# Fitting a minibinder to phosphinothricin acetyltransferase

How can a small protein grip a surface where charged side chains lie among small nonpolar ones? Charges give up favorable contact with water when they are buried, while nonpolar groups gain from being covered. This site on phosphinothricin acetyltransferase from Phycisphaerae presents both kinds, along a helix and its neighboring loops.

Target sequence: MRIRLMQREDCGPVADVLNHAISTGIAHFGTVMTNEDEVRADWEATRAVYPWLVAGSDDDSFIGFAKASAWKSRKAYAWTVESGIYLVEGAQGKGVGSALYESLFTALRAQGYRVVLAGVSVPNPASERLHETLGMRRVGDIAPAGYKHGQWVDVRIYQKLLSPCDGTDIPMPIRDVQSTWDELEAKKQVNT

Starting binder, with 64 residues and three helices: MSERARIYSNLSDDALYRVVSDARSNAEWGAEYGTDPEAVAFYEDLKRELGDDPRIRRILDELD

The predicted pose of the binder on its target:
């Protein structure tokens, strides 16, 4: 399994896994199918600032992706992101989710982000366990949060602190994804 | 028509608004702090390539 920055060719597989979540479950609150063009436009507009990571098998088959996005638009919130993670059907329970999120958190931390928030539609024991195993803290439930597929859906909010906040430090300006990723990859080459 | 023009012409009004708004927000951050020249360049290219599209022009005018 290999984790890398998303590339243009991943837009189709990403749209497919999102559409599966949209059409078959409560994990994604979208009710309108997306498509490759929408994914590509969103990715291009945000990829410089927010990482999009893809997990591929040894034969380059798409297994899943994780990304960050802005939590809120005001500049005071610039160091807090939302995360999302989606795996193809049958990839659950194989450590893919943990590897994707660990890589995402490493990149976000290196960019200068401080807080990750993840909303999990509950009940979802596998996703709840993933977030808890990664050391994320449950900070609250929104019950109900939304309505989909004929039912009200609760969302549990998890928080990851990427670095300590002592209340007196000044956060750094956020660094771009590509140069940060290249530095992290270069460190792997030296340490191996 | 460029590939970007084709893609943007097919976006719903909501998706187009979000994409253009995100590109502008990221470029403003990059310009203000000098830390994200790729985000600045992307937004400038978007305006240069697509700024005459009526849907995009309305969004750009609204954001200003």
């Amino acid at each position: 399994m290999r984790i890398r920055l998303m590339q243009r060719e991943d837009c189709g597989p990403v749209a497919d896994v999102l559409n599966h979540a949209i059409s078959t479950g409560i994990a994604h609150f979208g009710t309108v199918m997306t498509n490759e063009d929408e994914v590509r436009a969103d990715w291009e507009a945000t990829r410089a600032v927010y990482p999009w990571l893809v997990a591929g098998s040894d034969d380059d088959s798409f297994i899943g992706f994780a990304k960050a996005s802005a939590w809120k638009s005001r500049k005071a919130y610039a160091w807090t992101v939302e995360s999302g993670i989606y795996l193809v059907e049958g990839a659950q329970g194989k450590g893919v989710g943990s590897a994707l999120y660990e890589s995402l958190f490493t990149a976000l931390r290196a960019q200068g982000y401080r807080v990750v928030l993840a909303g999990v539609s509950v009940p979802n024991p596998a996703s709840e366990r993933l977030h808890e195993t990664l050391g994320m803290r449950r900070v609250g439930d929104i019950a109900p949060a939304g309505y989909k597929h004929g039912q009200w859906v609760d969302v549990r909010i998890y928080q990851k602190l990427l670095s300590p906040c002592d209340g007196t430090d000044i956060p750094m300006p956020i660094r771009d994804v590509q140069s940060t990723w290249d530095e992290l990859e270069a460190k792997k080459q030296v340490n191996t | 028509m460029s590939e970007r023009a084709r893609i943007y012409s097919n976006l719903s009004d909501d998706a187009l608004y979000r994409v253009v708004s995100d590109a502008r927000s990221n470029a403003e951050w990059g310009a203000e702090y000098g830390t994200d020249p790729e985000a600045v360049a992307f937004y400038e290219d978007l305006k240069r390539e697509l700024g005459d599209d009526p849907r995009i022009r309305r969004i750009l005018d609204e954001l200003d």

All structures and outcomes here are computed, so each verdict on binding describes the quality of a modelled interface that no experiment has tested. Each variant makes one edit to the parent sequence, meaning the best design so far.

## Variant 1: S12A

Binder S12, in the loop after the first helix, only grazes target E38. What happens when it becomes alanine?

Prediction: The variant is expected to bind far worse, and the parent sequence stays. The binder can no longer be placed reliably on the target. So faint a contact does not explain this, though the serine hydroxyl may help shape the loop or offer target E38 a hydrogen bond.

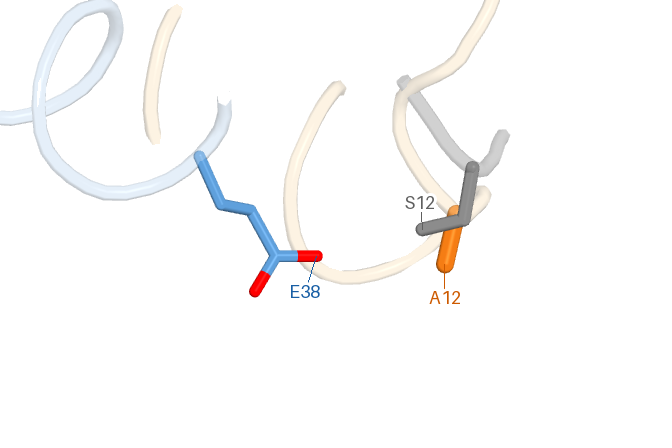
S12A beside target E38, with the old side chain in gray, the new one in orange and the target in blue. The close-ups each come from a single predicted structure, whose polar contacts are dashed; some don't hold up in repeat predictions, and the text doesn't count them.

## Variant 2: E3S

In the first helix, binder E3 forms a salt bridge with target R40. How does serine fare here?

Prediction: This edit is expected to hurt badly and is dropped. No dependable binding pose emerges. Serine is short and neutral, so the missing charge pair is the likely cause.

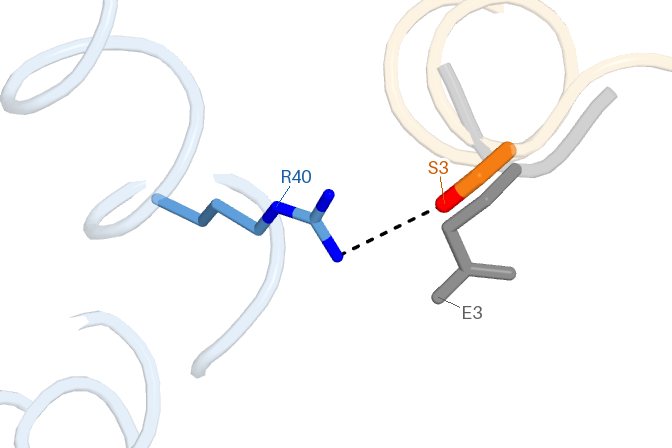
E3S, shown with target R40.

## Variant 3: D53E

Binder D53 lies in a loop and has no lasting contact with the target. What follows from lengthening it to glutamate?

Prediction: The variant is predicted to bind better and becomes the parent sequence. E53 has no stable target contact either, although binder E3 gains a salt bridge with target R8. Any benefit is probably indirect, and the contacts do not reveal its route.

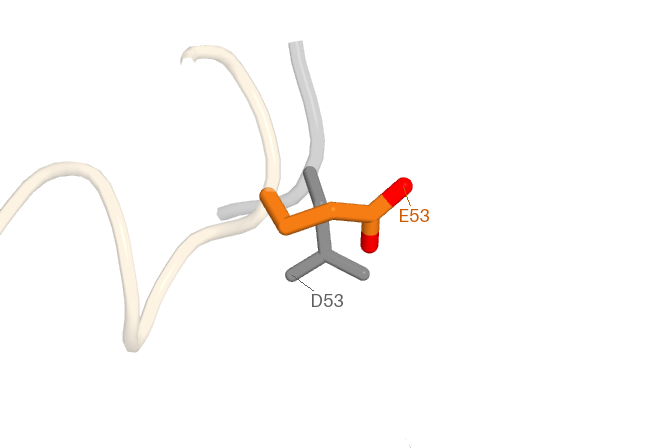
D53E, with no target residue near enough to draw.

## Variant 4: F42Y

Binder F42, in the third helix, rests against target E44 and A45. What does adding a hydroxyl to its ring do?

Prediction: Tyrosine is expected to hurt, so phenylalanine remains. Y42 meets the same residues, but binder W29 loses contact with target I174. The hydroxyl may be awkward to accommodate and shift the binder.

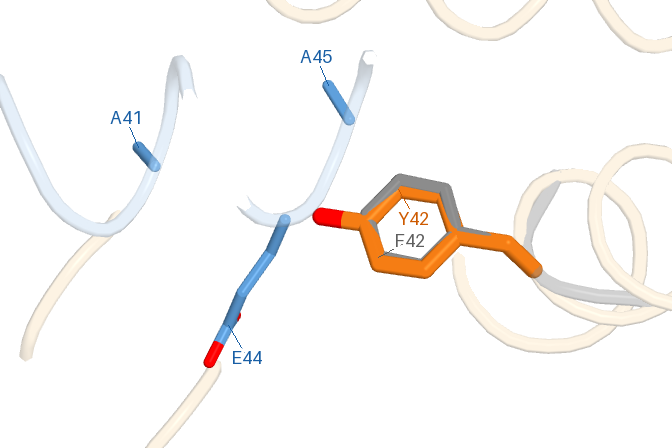
F42Y next to target A41, E44 and A45.

## Variant 5: S25Y

Binder S25, in the second helix, makes no consistent contact with the target. How does the much larger tyrosine compare?

Prediction: Modelled binding is about the same, and the parent sequence stands. Y25 reaches target S73, while binder E3 loses its salt bridge with target R8. The gain and loss may cancel.

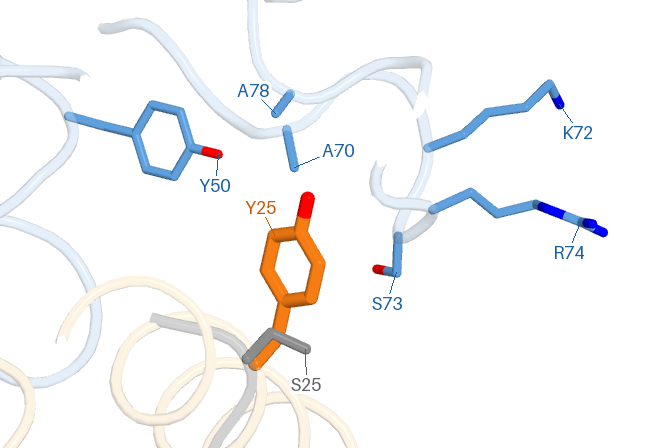
S25Y among target residues including Y50, K72, S73 and R74.

## Variant 6: E32Y

Binder E32, late in the second helix, lies against target K75 and forms a salt bridge with it. What is the effect of tyrosine here?

Prediction: The variant is predicted to bind worse and is set aside. Y32 finds no steady partner on the target. Binder W29 now touches target K75, but that apparently cannot replace the attraction between glutamate and lysine.

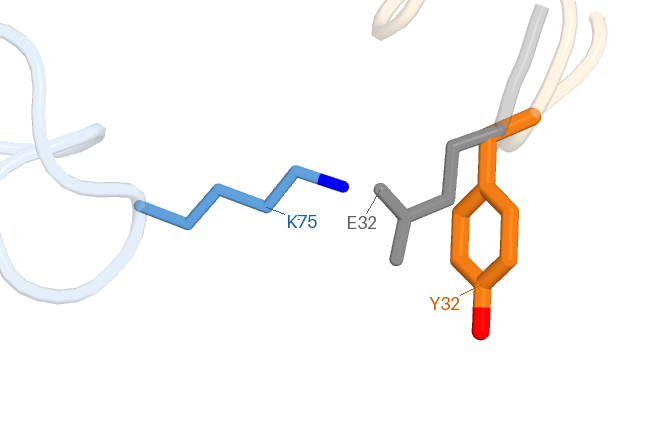
E32Y, shown with target K75.

## Variant 7: I7R

Binder I7, in the first helix, sits against target D37 and R40. How does arginine fare between an acid and a base?

Prediction: Binding is expected to be far worse, so isoleucine stays. The complex has no reliable arrangement from which to read new contacts. Arginine could in principle pair with target D37, but repulsion from target R40 and the cost of burying a charge may dominate.

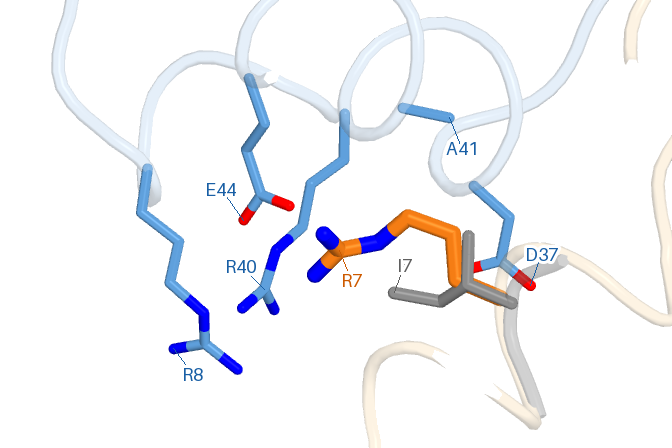
I7R laid onto the parent sequence's pose, near target R8, D37, R40, A41 and E44.

## Variant 8: N26L

Binder N26, in the second helix, hydrogen-bonds to the backbone of target A45 and touches target V49. What happens with leucine, which is similar in size but nonpolar?

Prediction: The edit is expected to help and is carried forward. L26 nestles against target T46, V49 and Y50, suggesting that covering this largely nonpolar patch is worth more than the hydrogen bond.

Other shifts may contribute. Binder N10 and L11 gain contact with target D37, including a hydrogen bond from N10. Binder D22, Y33 and D36 lose their respective contacts with target T46, P173 and A48.

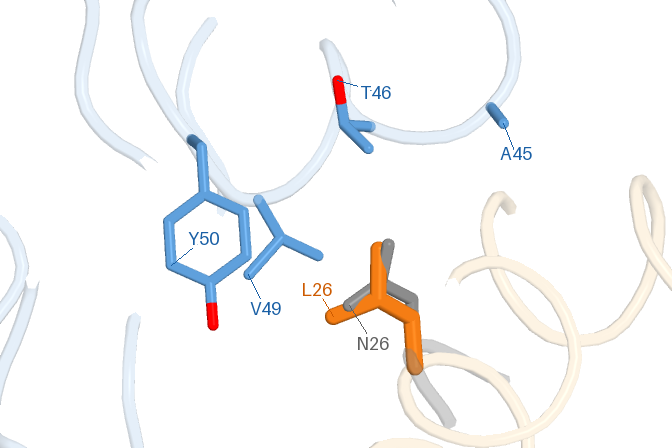
N26L with target A45, T46, V49 and Y50.

## Variant 9: I7M

Binder I7 still lies against target D37 and R40. What changes with the unbranched, more flexible methionine?

Prediction: Expected binding is essentially unchanged, and the edit is not kept. M7 retains both contacts and adds target A41, while binder D22 regains target T46. Taken with I7R, this suggests that nonpolar character matters more here than exact shape.

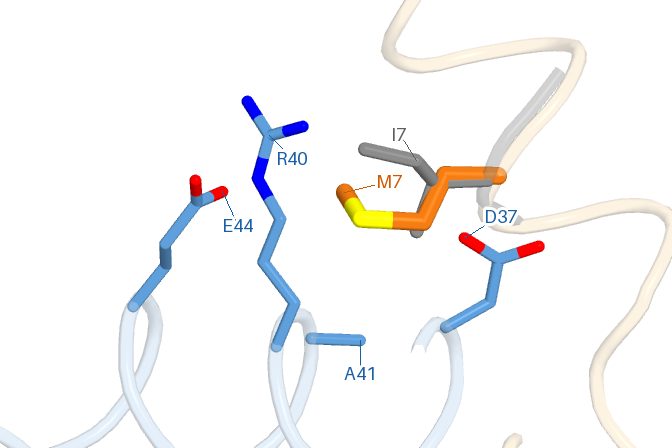
I7M beside target D37, R40, A41 and E44.

## Variant 10: R18H

Binder R18, in the second helix, forms a salt bridge with target D42. How does histidine do in its place?

Prediction: The variant is predicted to bind much worse, and arginine is retained. H18 has no persistent contact with the target. Being shorter and mostly uncharged at neutral pH, histidine probably lacks both the reach and the charge for this pairing.

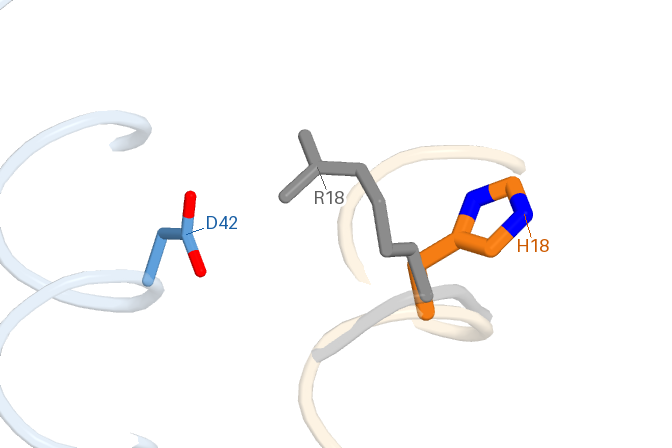
R18H, shown with target D42.

## Variant 11: S25Y

In the parent sequence, which now carries L26, binder S25 just brushes target S73. What does tyrosine do in this setting?

Prediction: This time it is expected to help, and it joins the parent sequence. Y25 lies against target S73 and R74 and hydrogen-bonds to the R74 backbone.

The same edit is neutral in variant 5, and the two backgrounds differ only by N26L. The neighboring leucine may seat the helix so that the ring engages the target loop more fully.

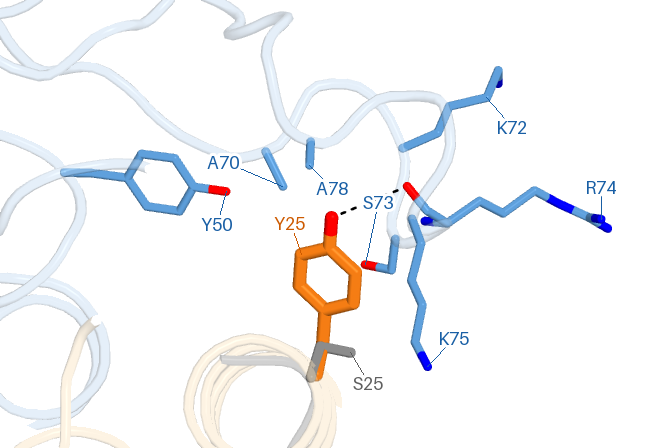
S25Y among target residues including Y50, S73, R74 and K75.

## Variant 12: E3Y

Binder E3 still pairs its charge with target R40. What results from tyrosine, which offers a ring and a hydroxyl?

Prediction: Much worse binding is expected, so the parent sequence is unchanged. Y3 touches target R40 and hydrogen-bonds to it, but the salt bridge is gone. Binder N10 also loses a backbone hydrogen bond to target N35, and binder E38 its salt bridge with target R47. Since serine fares badly too, position 3 seems to need the negative charge.

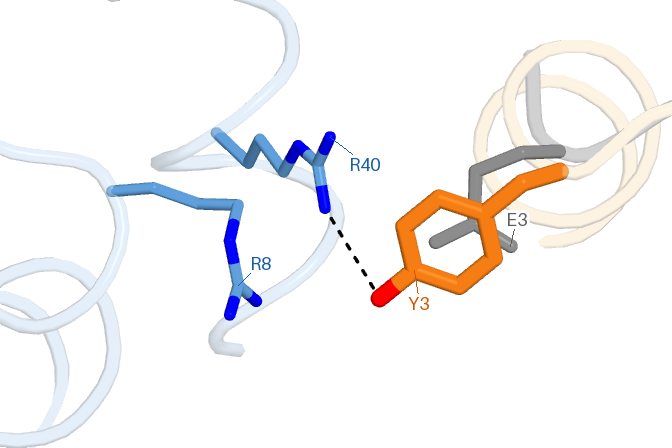
E3Y next to target R8 and R40.

## Variant 13: Y8L

Binder Y8, in the first helix, covers target A41. How does leucine compare?

Prediction: The edit is expected to hurt greatly and is discarded. L8 scarcely reaches target A41, and nearby, binder R6 loses its salt bridge with target D37 while binder N10 loses hydrogen bonds to target N35 and D37.

Binder R4 and R18 gain salt bridges with target E44 and D42, respectively, and binder D22 touches target T46, but these seem not to compensate. A large ring may be needed to span the gap to the small alanine and keep the helix seated.

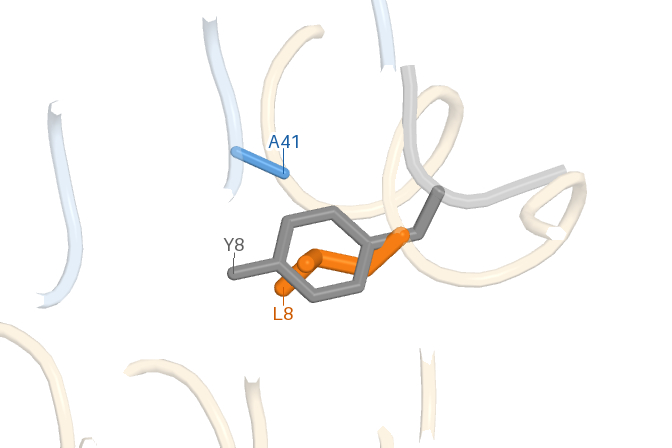
Y8L, shown with target A41.

## Variant 14: D36F

Binder D36, in the loop between the second and third helices, touches target V49. What happens when it becomes phenylalanine?

Prediction: The variant is predicted to bind better and takes over as the parent sequence. F36 contacts target V49, I174 and D176, and binder W29 also reaches V49, although binder Y25 loses its contact and hydrogen bond with target R74. The ring probably covers the valine and isoleucine better than aspartate can, and removing a negative charge near target D176 may also help.

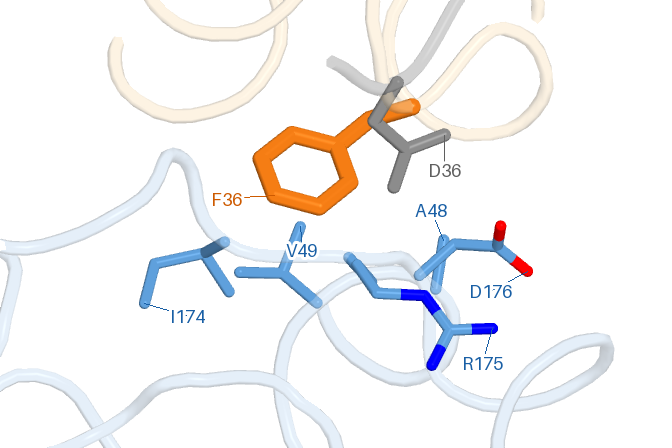
D36F with target A48, V49, I174, R175 and D176.

## Variant 15: F36N

Binder F36 now rests on target V49, I174 and D176. How does asparagine, neutral but polar, fare there?

Prediction: Asparagine is expected to hurt, so F36 stays. N36 touches target V49 and D176 and hydrogen-bonds to the backbone of target I174. Binder Y25 recovers its interactions with target R74, while binder W29 trades target V49 and I174 for K75. The added hydrogen bonds seem to be worth less than the lost nonpolar contact.

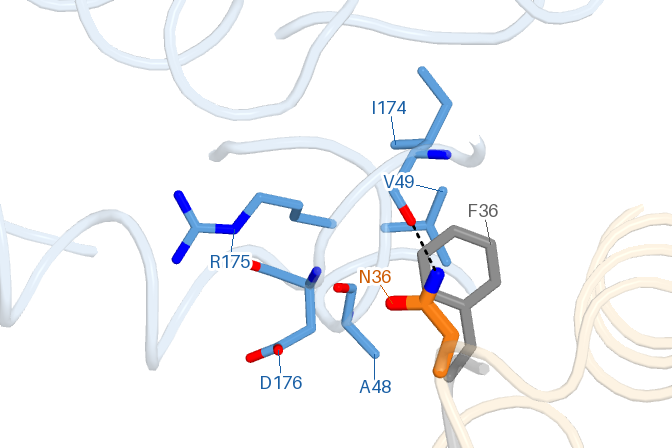
F36N with target A48, V49, I174, R175 and D176.

## What this target wants from a binder

The best design is variant 14, which carries S25Y/N26L/D36F/D53E. It is predicted to bind far better than the starting design, and its interface is modelled with confidence.

Final sequence: MSERARIYSNLSDDALYRVVSDARYLAEWGAEYGTFPEAVAFYEDLKRELGDEPRIRRILDELD

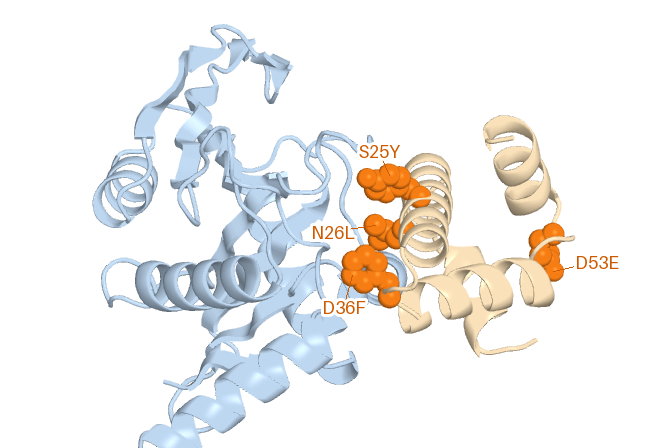
The final complex, with the target in pale blue, the binder in pale orange and side chains that differ from the start as orange spheres.

The predictions favor a nonpolar cluster around target V49, Y50 and I174, supplied by binder L26, W29 and F36. At positions 26 and 36, they prefer a hydrophobic side chain to a hydrogen-bonding asparagine. Once L26 is present, they also favor binder Y25 against target S73. Along the target helix, the preferred choices are a nonpolar residue at binder position 7 (isoleucine or methionine), tyrosine at 8 and phenylalanine at 42.

Matched charges complete the modelled interface: binder E3 with target R40, binder R18 with target D42, and binder E32 with target K75. Binder R6 and E38 pair with target D37 and R47, respectively, though no edit tests them. Binder S12, which hydrogen-bonds to target E38 in the final model, is worth keeping, and binder E53 is favored for reasons the contacts leave unclear.

The predictions argue against neutral replacements in the tested salt bridges, and against giving the binder arginine at 7, leucine at 8, alanine at 12 or tyrosine at 42.